Researcher: The target is the ribonuclease VapC from Cyanophyceae: MTYLLDSNVCIRLINNSSRAVTTRLAAQQPEDIYVSTITQLELYYGAYRSAQHSRNLEILQRFFSQFTIISLEPETARVAGRIRAELAAIGKPIGPNDLQIAAIAVANNLILVTHNVREFNRVNGLLLEDWDQEEA

The starting binder is a nanobody: QVQLVESGGGLVQAGGSLRLSCVVSGSVSRPLAMGWYRQAPGKQRELVAAINSFGNTNYVDSVKGRFTISKDNAKKTVYLQMNSLKPEDTADYFCNLVWAGGSGGEVWGQGTQVTVSS

The predicted pose of the binder on its target:
């Protein structure tokens, strides 16, 4: 199973705010875990806004070094365009960063790990897991 | 094999202090978090405090301001400093380690008893 982590899941891992997410990550091979450059953008923005720039940047560098980094490739942009058009047609658009994350997951057959299931459930062809829930 | 050995438990009067230690024997390739959990008789085990590889901590609300988790990487040891102890803190205290490894690594210590008398 190969996974793409959303930005909030990464924040929970870094901040140690969810045992469930940490335990589920421990069960995976490191090479099966992806983080997008979109998530990097969001977390670097948070670090530069913080009072502890240097500390938070060092933490992010260490955190990201553990995973495979993936970006929106030109061919994935076509998938993003399709998803955006489909959601617009039903009047339920998605945020632009979430759109790009969803498109990366769909195009690369990755399971998106997110707690924001309601927003991402609208995307056709997107597989989701919510690691913040207790296992059944 | 990775093993955790807790120490520092005992009997203490309310308002007193204890320091728990958890020594890691063996090694793991990528530790993610260590923590202290407690279990009172007839109750479920609950998180008390955790610290991850970035030094970020998490505490259950009932111990915030009274307990402090810390680690000494050179000694492969995690500490729980427990101040202003209350009878409600009476429990078995267990150390936990979680590491990344594909098969998923989690190990528990055997526990150390803390008893807080009024």
């Amino acid at each position: 199973m190969t996974y793409l982590l959303d930005s909030n899941v990464c924040i929970r891992l870094i901040n140690n705010s969810s045992r469930a997410v940490t335990t589920r990550l421990a069960a995976q091979q490191p090479e099966d875990i992806y983080v997008s450059t979109i998530t990097q953008l969001e977390l670097y923005y948070g670090a530069y806004r913080s009072a502890q720039h240097s500390r938070n940047l060092e933490i992010l560098q260490r955190f990201f070094s553990q995973f495979t980094i993936i970006s929106l490739e030109p061919e994935t942009a076509r998938v993003a365009g399709r998803i955006r058009a489909e959601l617009a047609a039903i009047g339920k658009p998605i945020g632009p960063n979430d759109l790009q994350i969803a498109a990366i997951a769909v195009a690369n057959n990755l399971i998106l790990v997110t707690h924001n299931v309601r927003e991402f459930n609208r995307v056709n062809g997107l597989l989701l897991e919510d690691w913040d829930q207790e296992e059944a | 094999q990775v093993q955790l050995v807790e120490s520092g438990g005992g009997l203490v009067q309310a308002g007193g202090s204890l320091r728990l230690s958890c020594v890691v024997s063996g090694s793991v390739s990528r530790p993610l978090a260590m923590g202290w959990y407690r279990q009172a008789p007839g109750k479920q085990r609950e998180l008390v405090a955790a610290i991850n590889s970035f030094g970020n901590t998490n505490y259950v609300d009932s111990v915030k301001g009274r307990f402090t988790i810390s680690k000494d990487n050179a000694k492969k040891t995690v500490y729980l400093q427990m101040n202003s102890l209350k009878p409600e803190d009476t429990a078995d205290y267990f150390c936990n380690l979680v590491w990344a490894g594909g098969s998923g690594g989690e190990v528990w210590g055997q526990g150390t008893q803390v008893t807080v008398s009024s």

How does it sit?

Modeller: Both the structures and the binding outcomes here are in silico predictions, not measurements. Numbering is sequential along each chain. In CDR2, Ala50, Asn52, Asn56 and Asn58 hydrogen-bond to the target's Leu13–Asn16 stretch, while Phe54 rests against target Ile14, Ile59, Arg62 and Phe63. CDR1 reaches target Thr22, Ala26 and Gln66, and the binder's Tyr37 and Glu106 engage target Arg19.

Researcher: The first step is Leu32→Phe/Ser53→Phe/Asn58→Ala. Leu32 lies against target Thr22 and Ala26, Ser53's backbone bonds to target Arg62, and Asn58 bonds to target Asn16's backbone. What happens?

Modeller: It underperforms badly in silico, with no reliable pose. Two added rings may crowd the interface, and alanine cannot make asparagine's side-chain bond.

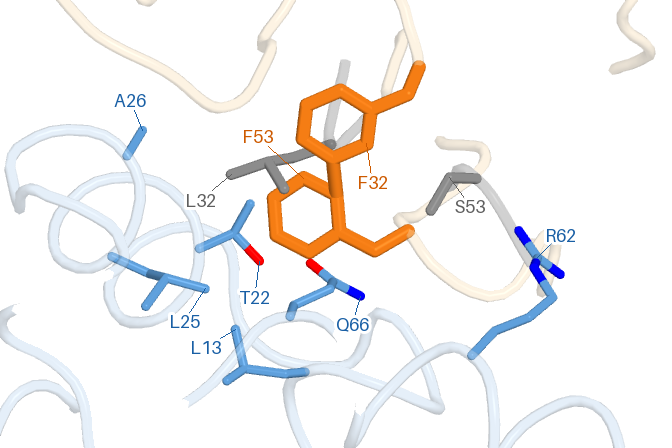
Ser53→Phe and Leu32→Phe with target Thr22, Ala26 and Arg62; in close-ups, old side chains are gray, new ones orange and target residues blue. Here and below, any dashes link polar atoms that lie close in one sampled model; only those that persist from model to model count as bonds in the text.

Researcher: What about Val98→Ser/Gly101→Met in CDR3? Val98 grazes target Thr22, Thr23 and Ala26, and Gly101 grazes target Ala26, Gln28 and Gln29.

Modeller: The pair is predicted to be very damaging, and the binder's placement becomes uncertain. Such light contacts explain little, though the loop may need glycine's flexibility.

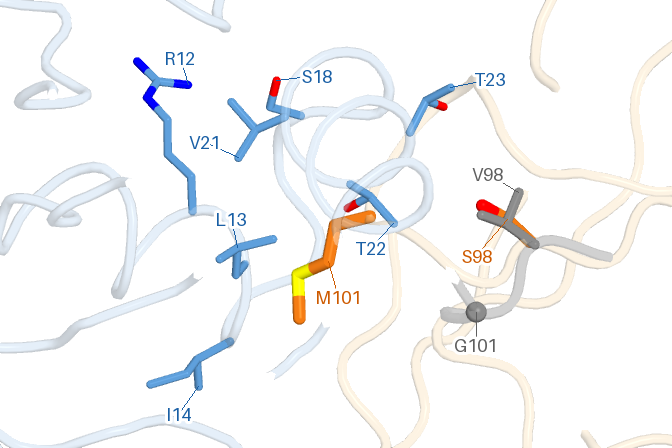
Gly101→Met and Val98→Ser with target Leu13, Ile14, Thr22 and Thr23.

Researcher: And Ala33→Ser/Ser53→Ile/Ala100→Leu? Ala33 brushes target Asn16 and Thr22, Ser53 has its backbone bond to target Arg62, and Ala100 just reaches target Ala26.

Modeller: This outperforms the start by a wide margin in silico and becomes the working design. Ser33 hydrogen-bonds to target Arg19, Ile53 keeps the backbone bond, and Leu100 settles against target Leu25, Gln28, Pro30 and Phe67. Covering that largely nonpolar patch plausibly helps, though no substitution is isolated. The gain comes despite losing Arg30's bond to target Gln66, Asn56's to target Arg55 and Glu106's salt bridge to target Arg19.

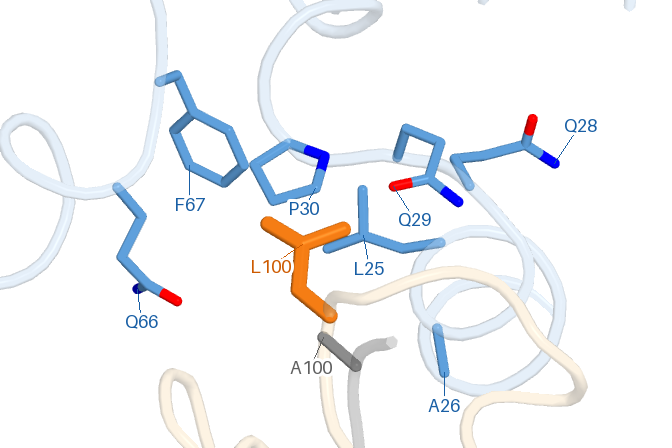
Ala100→Leu with target Leu25, Gln28, Pro30 and Phe67.

Researcher: Next is Val98→Leu/Gly104→Asp. Val98 only skims target Arg19, Thr22 and Ala26, and Gly104 skims target Ala26 and Ala27.

Modeller: These are predicted to be advantageous, and both join the working design. Leu98 packs against target Thr22, Thr23 and Ala26, while Asp104 makes no lasting contact. Leucine's extra reach probably fits that helix face better.

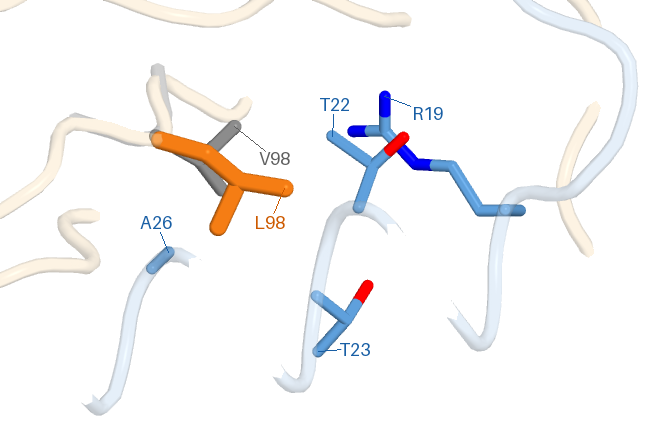
Val98→Leu with target Arg19, Thr22, Thr23 and Ala26.

Researcher: How does Ile51→Leu/Asn52→Gly fare? Ile51 grazes target Asn16, while Asn52 lies against it and bonds to the backbone of target Leu13 and Ile14.

Modeller: It markedly underperforms the working design in silico. Both new residues only brush target Asn16. Asn52's bonds vanish, as do Asn56's to target Ile14, Asn58's to target Asn16 and Leu47's contact with target Arg19. Asn52 may therefore hold a wider network in place.

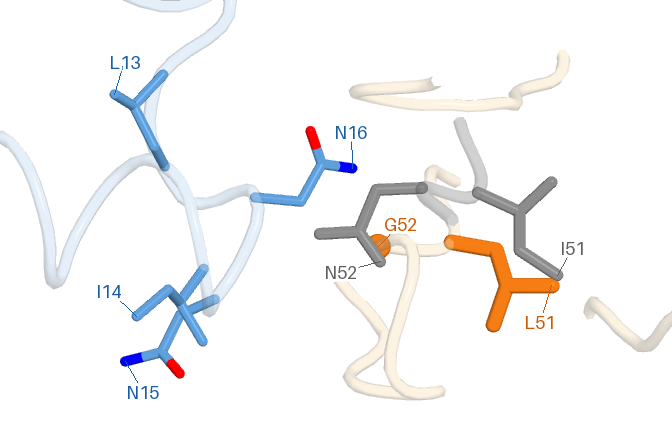
Asn52→Gly and Ile51→Leu with target Leu13 through Asn16.

Researcher: Consider Phe54→Leu/Gly102→Val/Gly105→Glu. Phe54 sits among target Ile14, Ile59, Arg62 and Phe63, Gly102 bonds backbone to backbone with target Ala26 and Gln28, and Gly105 skims target Ala26.

Modeller: The set is predicted to be severely damaging, leaving no trustworthy pose. Leucine may underfill the ring's site, and replacing glycines may strain CDR3.

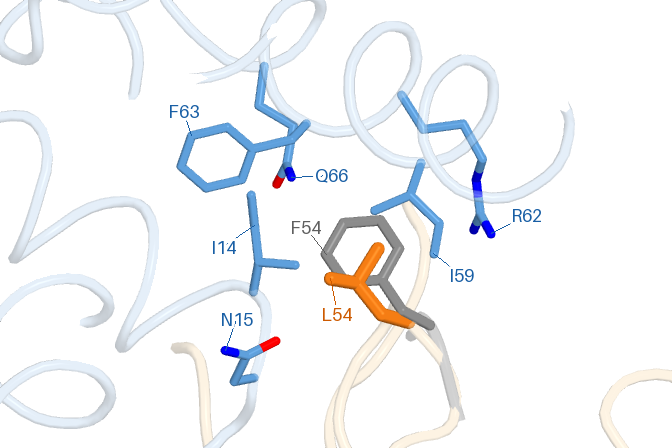
Phe54→Leu with target Ile14, Ile59, Arg62 and Phe63.

Researcher: What of Arg30→Trp/Gly102→Pro? Arg30 touches target Pro30 and Gln66, bonding to the latter's backbone, and Gly102 pairs with the target's backbone.

Modeller: In silico it underperforms heavily, without a settled pose. Proline lacks a backbone NH to donate, and tryptophan lacks arginine's flexible polar reach; either could matter.

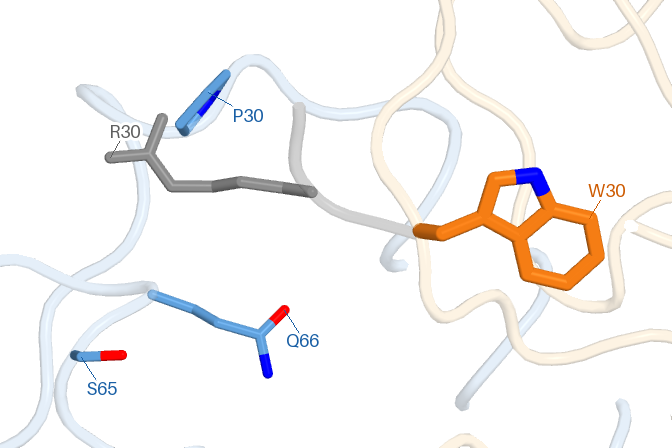
Arg30→Trp with target Pro30, Ser65 and Gln66.

Researcher: Take Asn52→His/Phe54→Leu/Gly101→Thr. Asn52 bonds to target Leu13 and Ile14, Phe54 fills its site by target Phe63, and Gly101's backbone bonds to target Ala26, Gln28 and Gln29.

Modeller: These are predicted to be highly damaging, and the binder docks differently. His52 bonds to target Ser65, Leu54 moves to the patch around target Leu25 and Phe67, and Thr101 grazes target Asn15 and Asn16. The new contacts apparently cannot replace the old anchors.

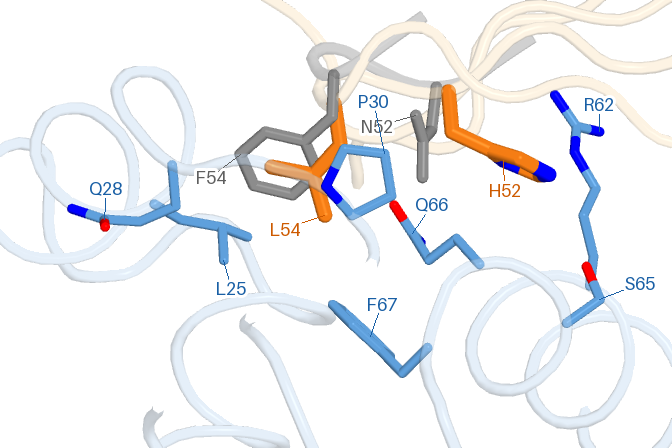
Phe54→Leu and Asn52→His with target Leu25, Ser65, Gln66 and Phe67.

Researcher: And Ala50→His/Ile51→Asp/Leu98→Asn? Ala50's backbone bonds to target Asn16, Ile51 brushes that residue, and Leu98 covers target Thr22, Thr23 and Ala26.

Modeller: The variant underperforms sharply in silico and has no dependable pose. Asn98 gives up nonpolar surface, and a charge at 51, usually an inward-facing position, could disturb the fold.

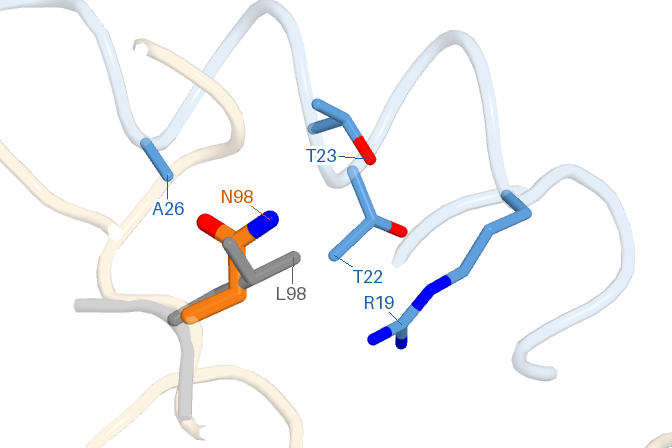
Leu98→Asn with target Arg19, Thr22, Thr23 and Ala26.

Researcher: What does Thr57→Asn/Leu98→Pro do? Thr57 hardly meets target Asn16, and Leu98 lies on the helix bearing target Thr22.

Modeller: It is predicted to be very damaging, with the docking unresolved. Proline probably shortens the reach and distorts the strand entering CDR3.

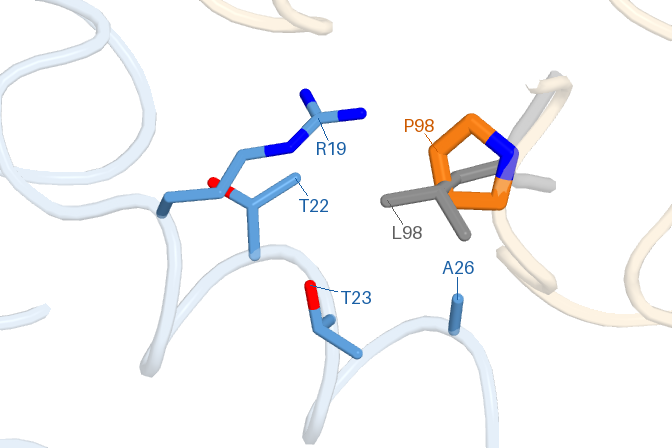
Leu98→Pro with target Arg19, Thr22, Thr23 and Ala26.

Researcher: Then Phe54→Leu/Gly102→Arg, where Phe54 contacts target Ile14, Ile59, Arg62 and Phe63, and Gly102 bonds to target Ala26 and Gln28?

Modeller: This underperforms greatly in silico, and no convincing pose emerges. Both positions may be sensitive, but neither is ever changed alone.

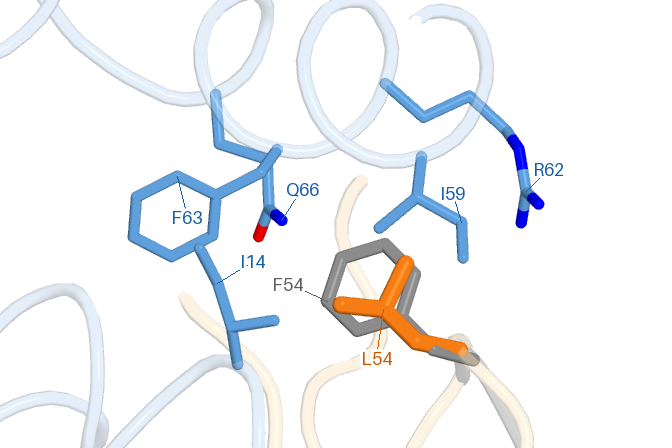
Phe54→Leu with target Ile14, Ile59, Arg62 and Phe63.

Researcher: How about Pro31→Val/Asn58→Ser/Glu106→Gln? Pro31 skims target Gln66, Asn58 bonds to target Asn16's backbone, and Glu106 now has no stable partner.

Modeller: The combination is predicted to be strongly damaging. Val31 and Gln106 make only glancing contacts, and Ser58 loses the bond, perhaps being too short. Gly101 and Gly102 also lose backbone bonds to target Ala26, and Gly101 its bond to target Gln29.

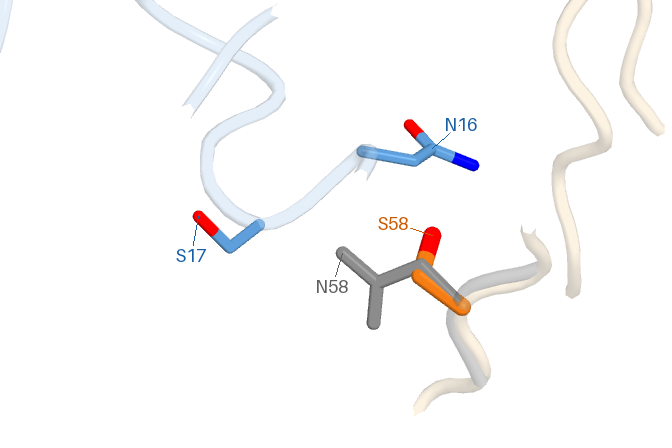
Asn58→Ser with target Asn16 and Ser17.

Researcher: And Trp99→Glu/Ser103→Lys? Trp99 grazes target Ala26, and Ser103 grazes target Ala27 and Gln29.

Modeller: The pair outperforms the working design in silico and is carried forward. Glu99 still only grazes target Ala26, and Lys103 has no persistent contact. Leu98 gains packing against target Arg19, but Arg30's bond to target Gln66, Leu100's contact with target Gln28 and Gly101's bond to target Gln29 go. The contacts do not explain the improvement.

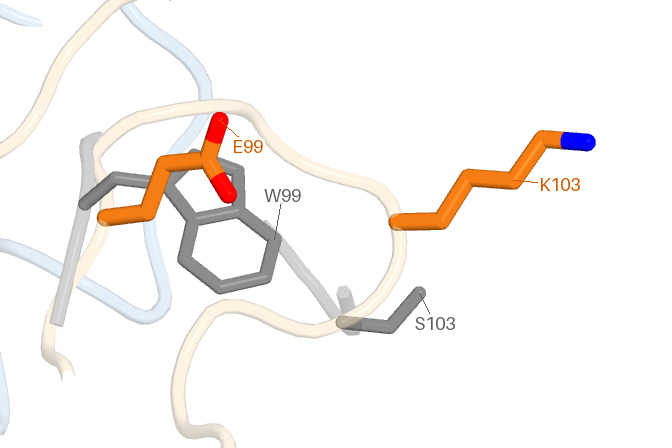
Trp99→Glu and Ser103→Lys, with no target residue near enough to draw.

Researcher: What about Ile53→Thr/Leu100→Asn/Gly105→Tyr? Ile53 packs against and bonds to target Arg62, Leu100 covers target Leu25, Pro30 and Phe67, and Gly105 brushes target Ala26.

Modeller: That is predicted to be severely damaging. The pose shifts, and none of the new residues holds a contact. Asparagine likely suits the nonpolar patch poorly.

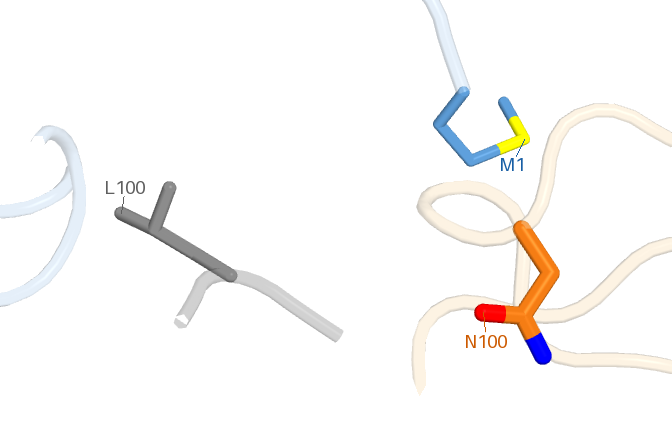
Leu100→Asn with target Met1.

Researcher: And Met34→Asp/Leu98→Phe? Met34 skims target Arg19, while Leu98 rests on target Arg19, Thr22, Thr23 and Ala26.

Modeller: It underperforms by a large margin in silico. Phe98 retains only target Ala26, Asp34 has no steady contact, and Asn96 loses its bond to target Arg19. The ring may fit poorly, or aspartate may unsettle a normally buried position.

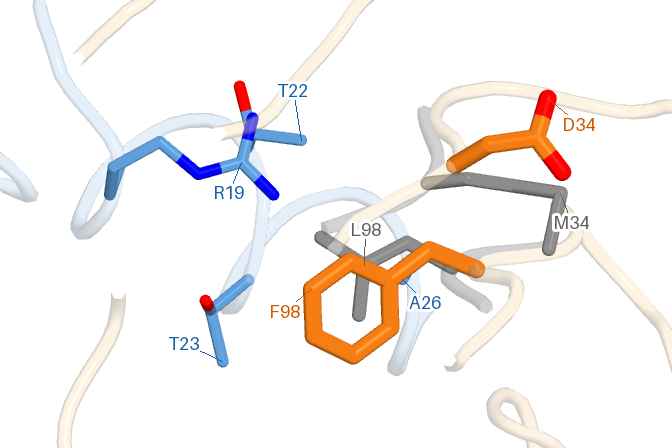
Leu98→Phe and Met34→Asp with target Arg19, Thr22, Thr23 and Ala26.

Researcher: Which design is best overall?

Modeller: The one carrying Ala33→Ser/Ser53→Ile/Val98→Leu/Trp99→Glu/Ala100→Leu/Ser103→Lys/Gly104→Asp. It far outperforms the start in silico, with a confidently predicted interface.

Its sequence is: QVQLVESGGGLVQAGGSLRLSCVVSGSVSRPLSMGWYRQAPGKQRELVAAINIFGNTNYVDSVKGRFTISKDNAKKTVYLQMNSLKPEDTADYFCNLLELGGKDGEVWGQGTQVTVSS

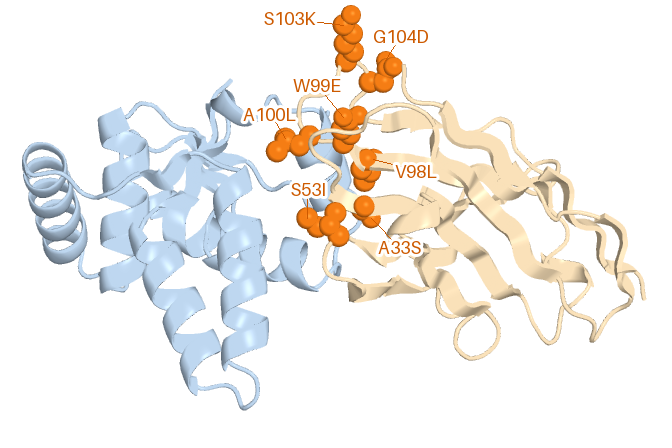
The final complex, with the target pale blue, the binder pale orange and side chains differing from the start as orange spheres.

Researcher: So what does this target want from a binder?

Modeller: The predictions favor asparagines at binder positions 52, 56 and 58, bonding to the target's Leu13–Asn16 stretch. Beside them, they favor Phe54 against target Ile14, Ile59 and Phe63, and Ile53 against target Arg62. Target Arg19 takes hydrogen bonds from Ser33, Tyr37 and Asn96. In CDR3, leucine suits both position 98, on target Thr22, Thr23 and Ala26, and position 100, on target Leu25, Pro30 and Phe67. Glycines at 101 and 102 appear to let the loop approach the target's backbone, while charges fit at the peripheral positions 99, 103 and 104.

The predictions disfavor shortening Asn52 or Asn58, replacing Phe54 or those glycines, making either leucine polar, placing proline or a ring at 98, and putting aspartate at 34 or 51. Because the substitutions come in groups, each preference remains an inference.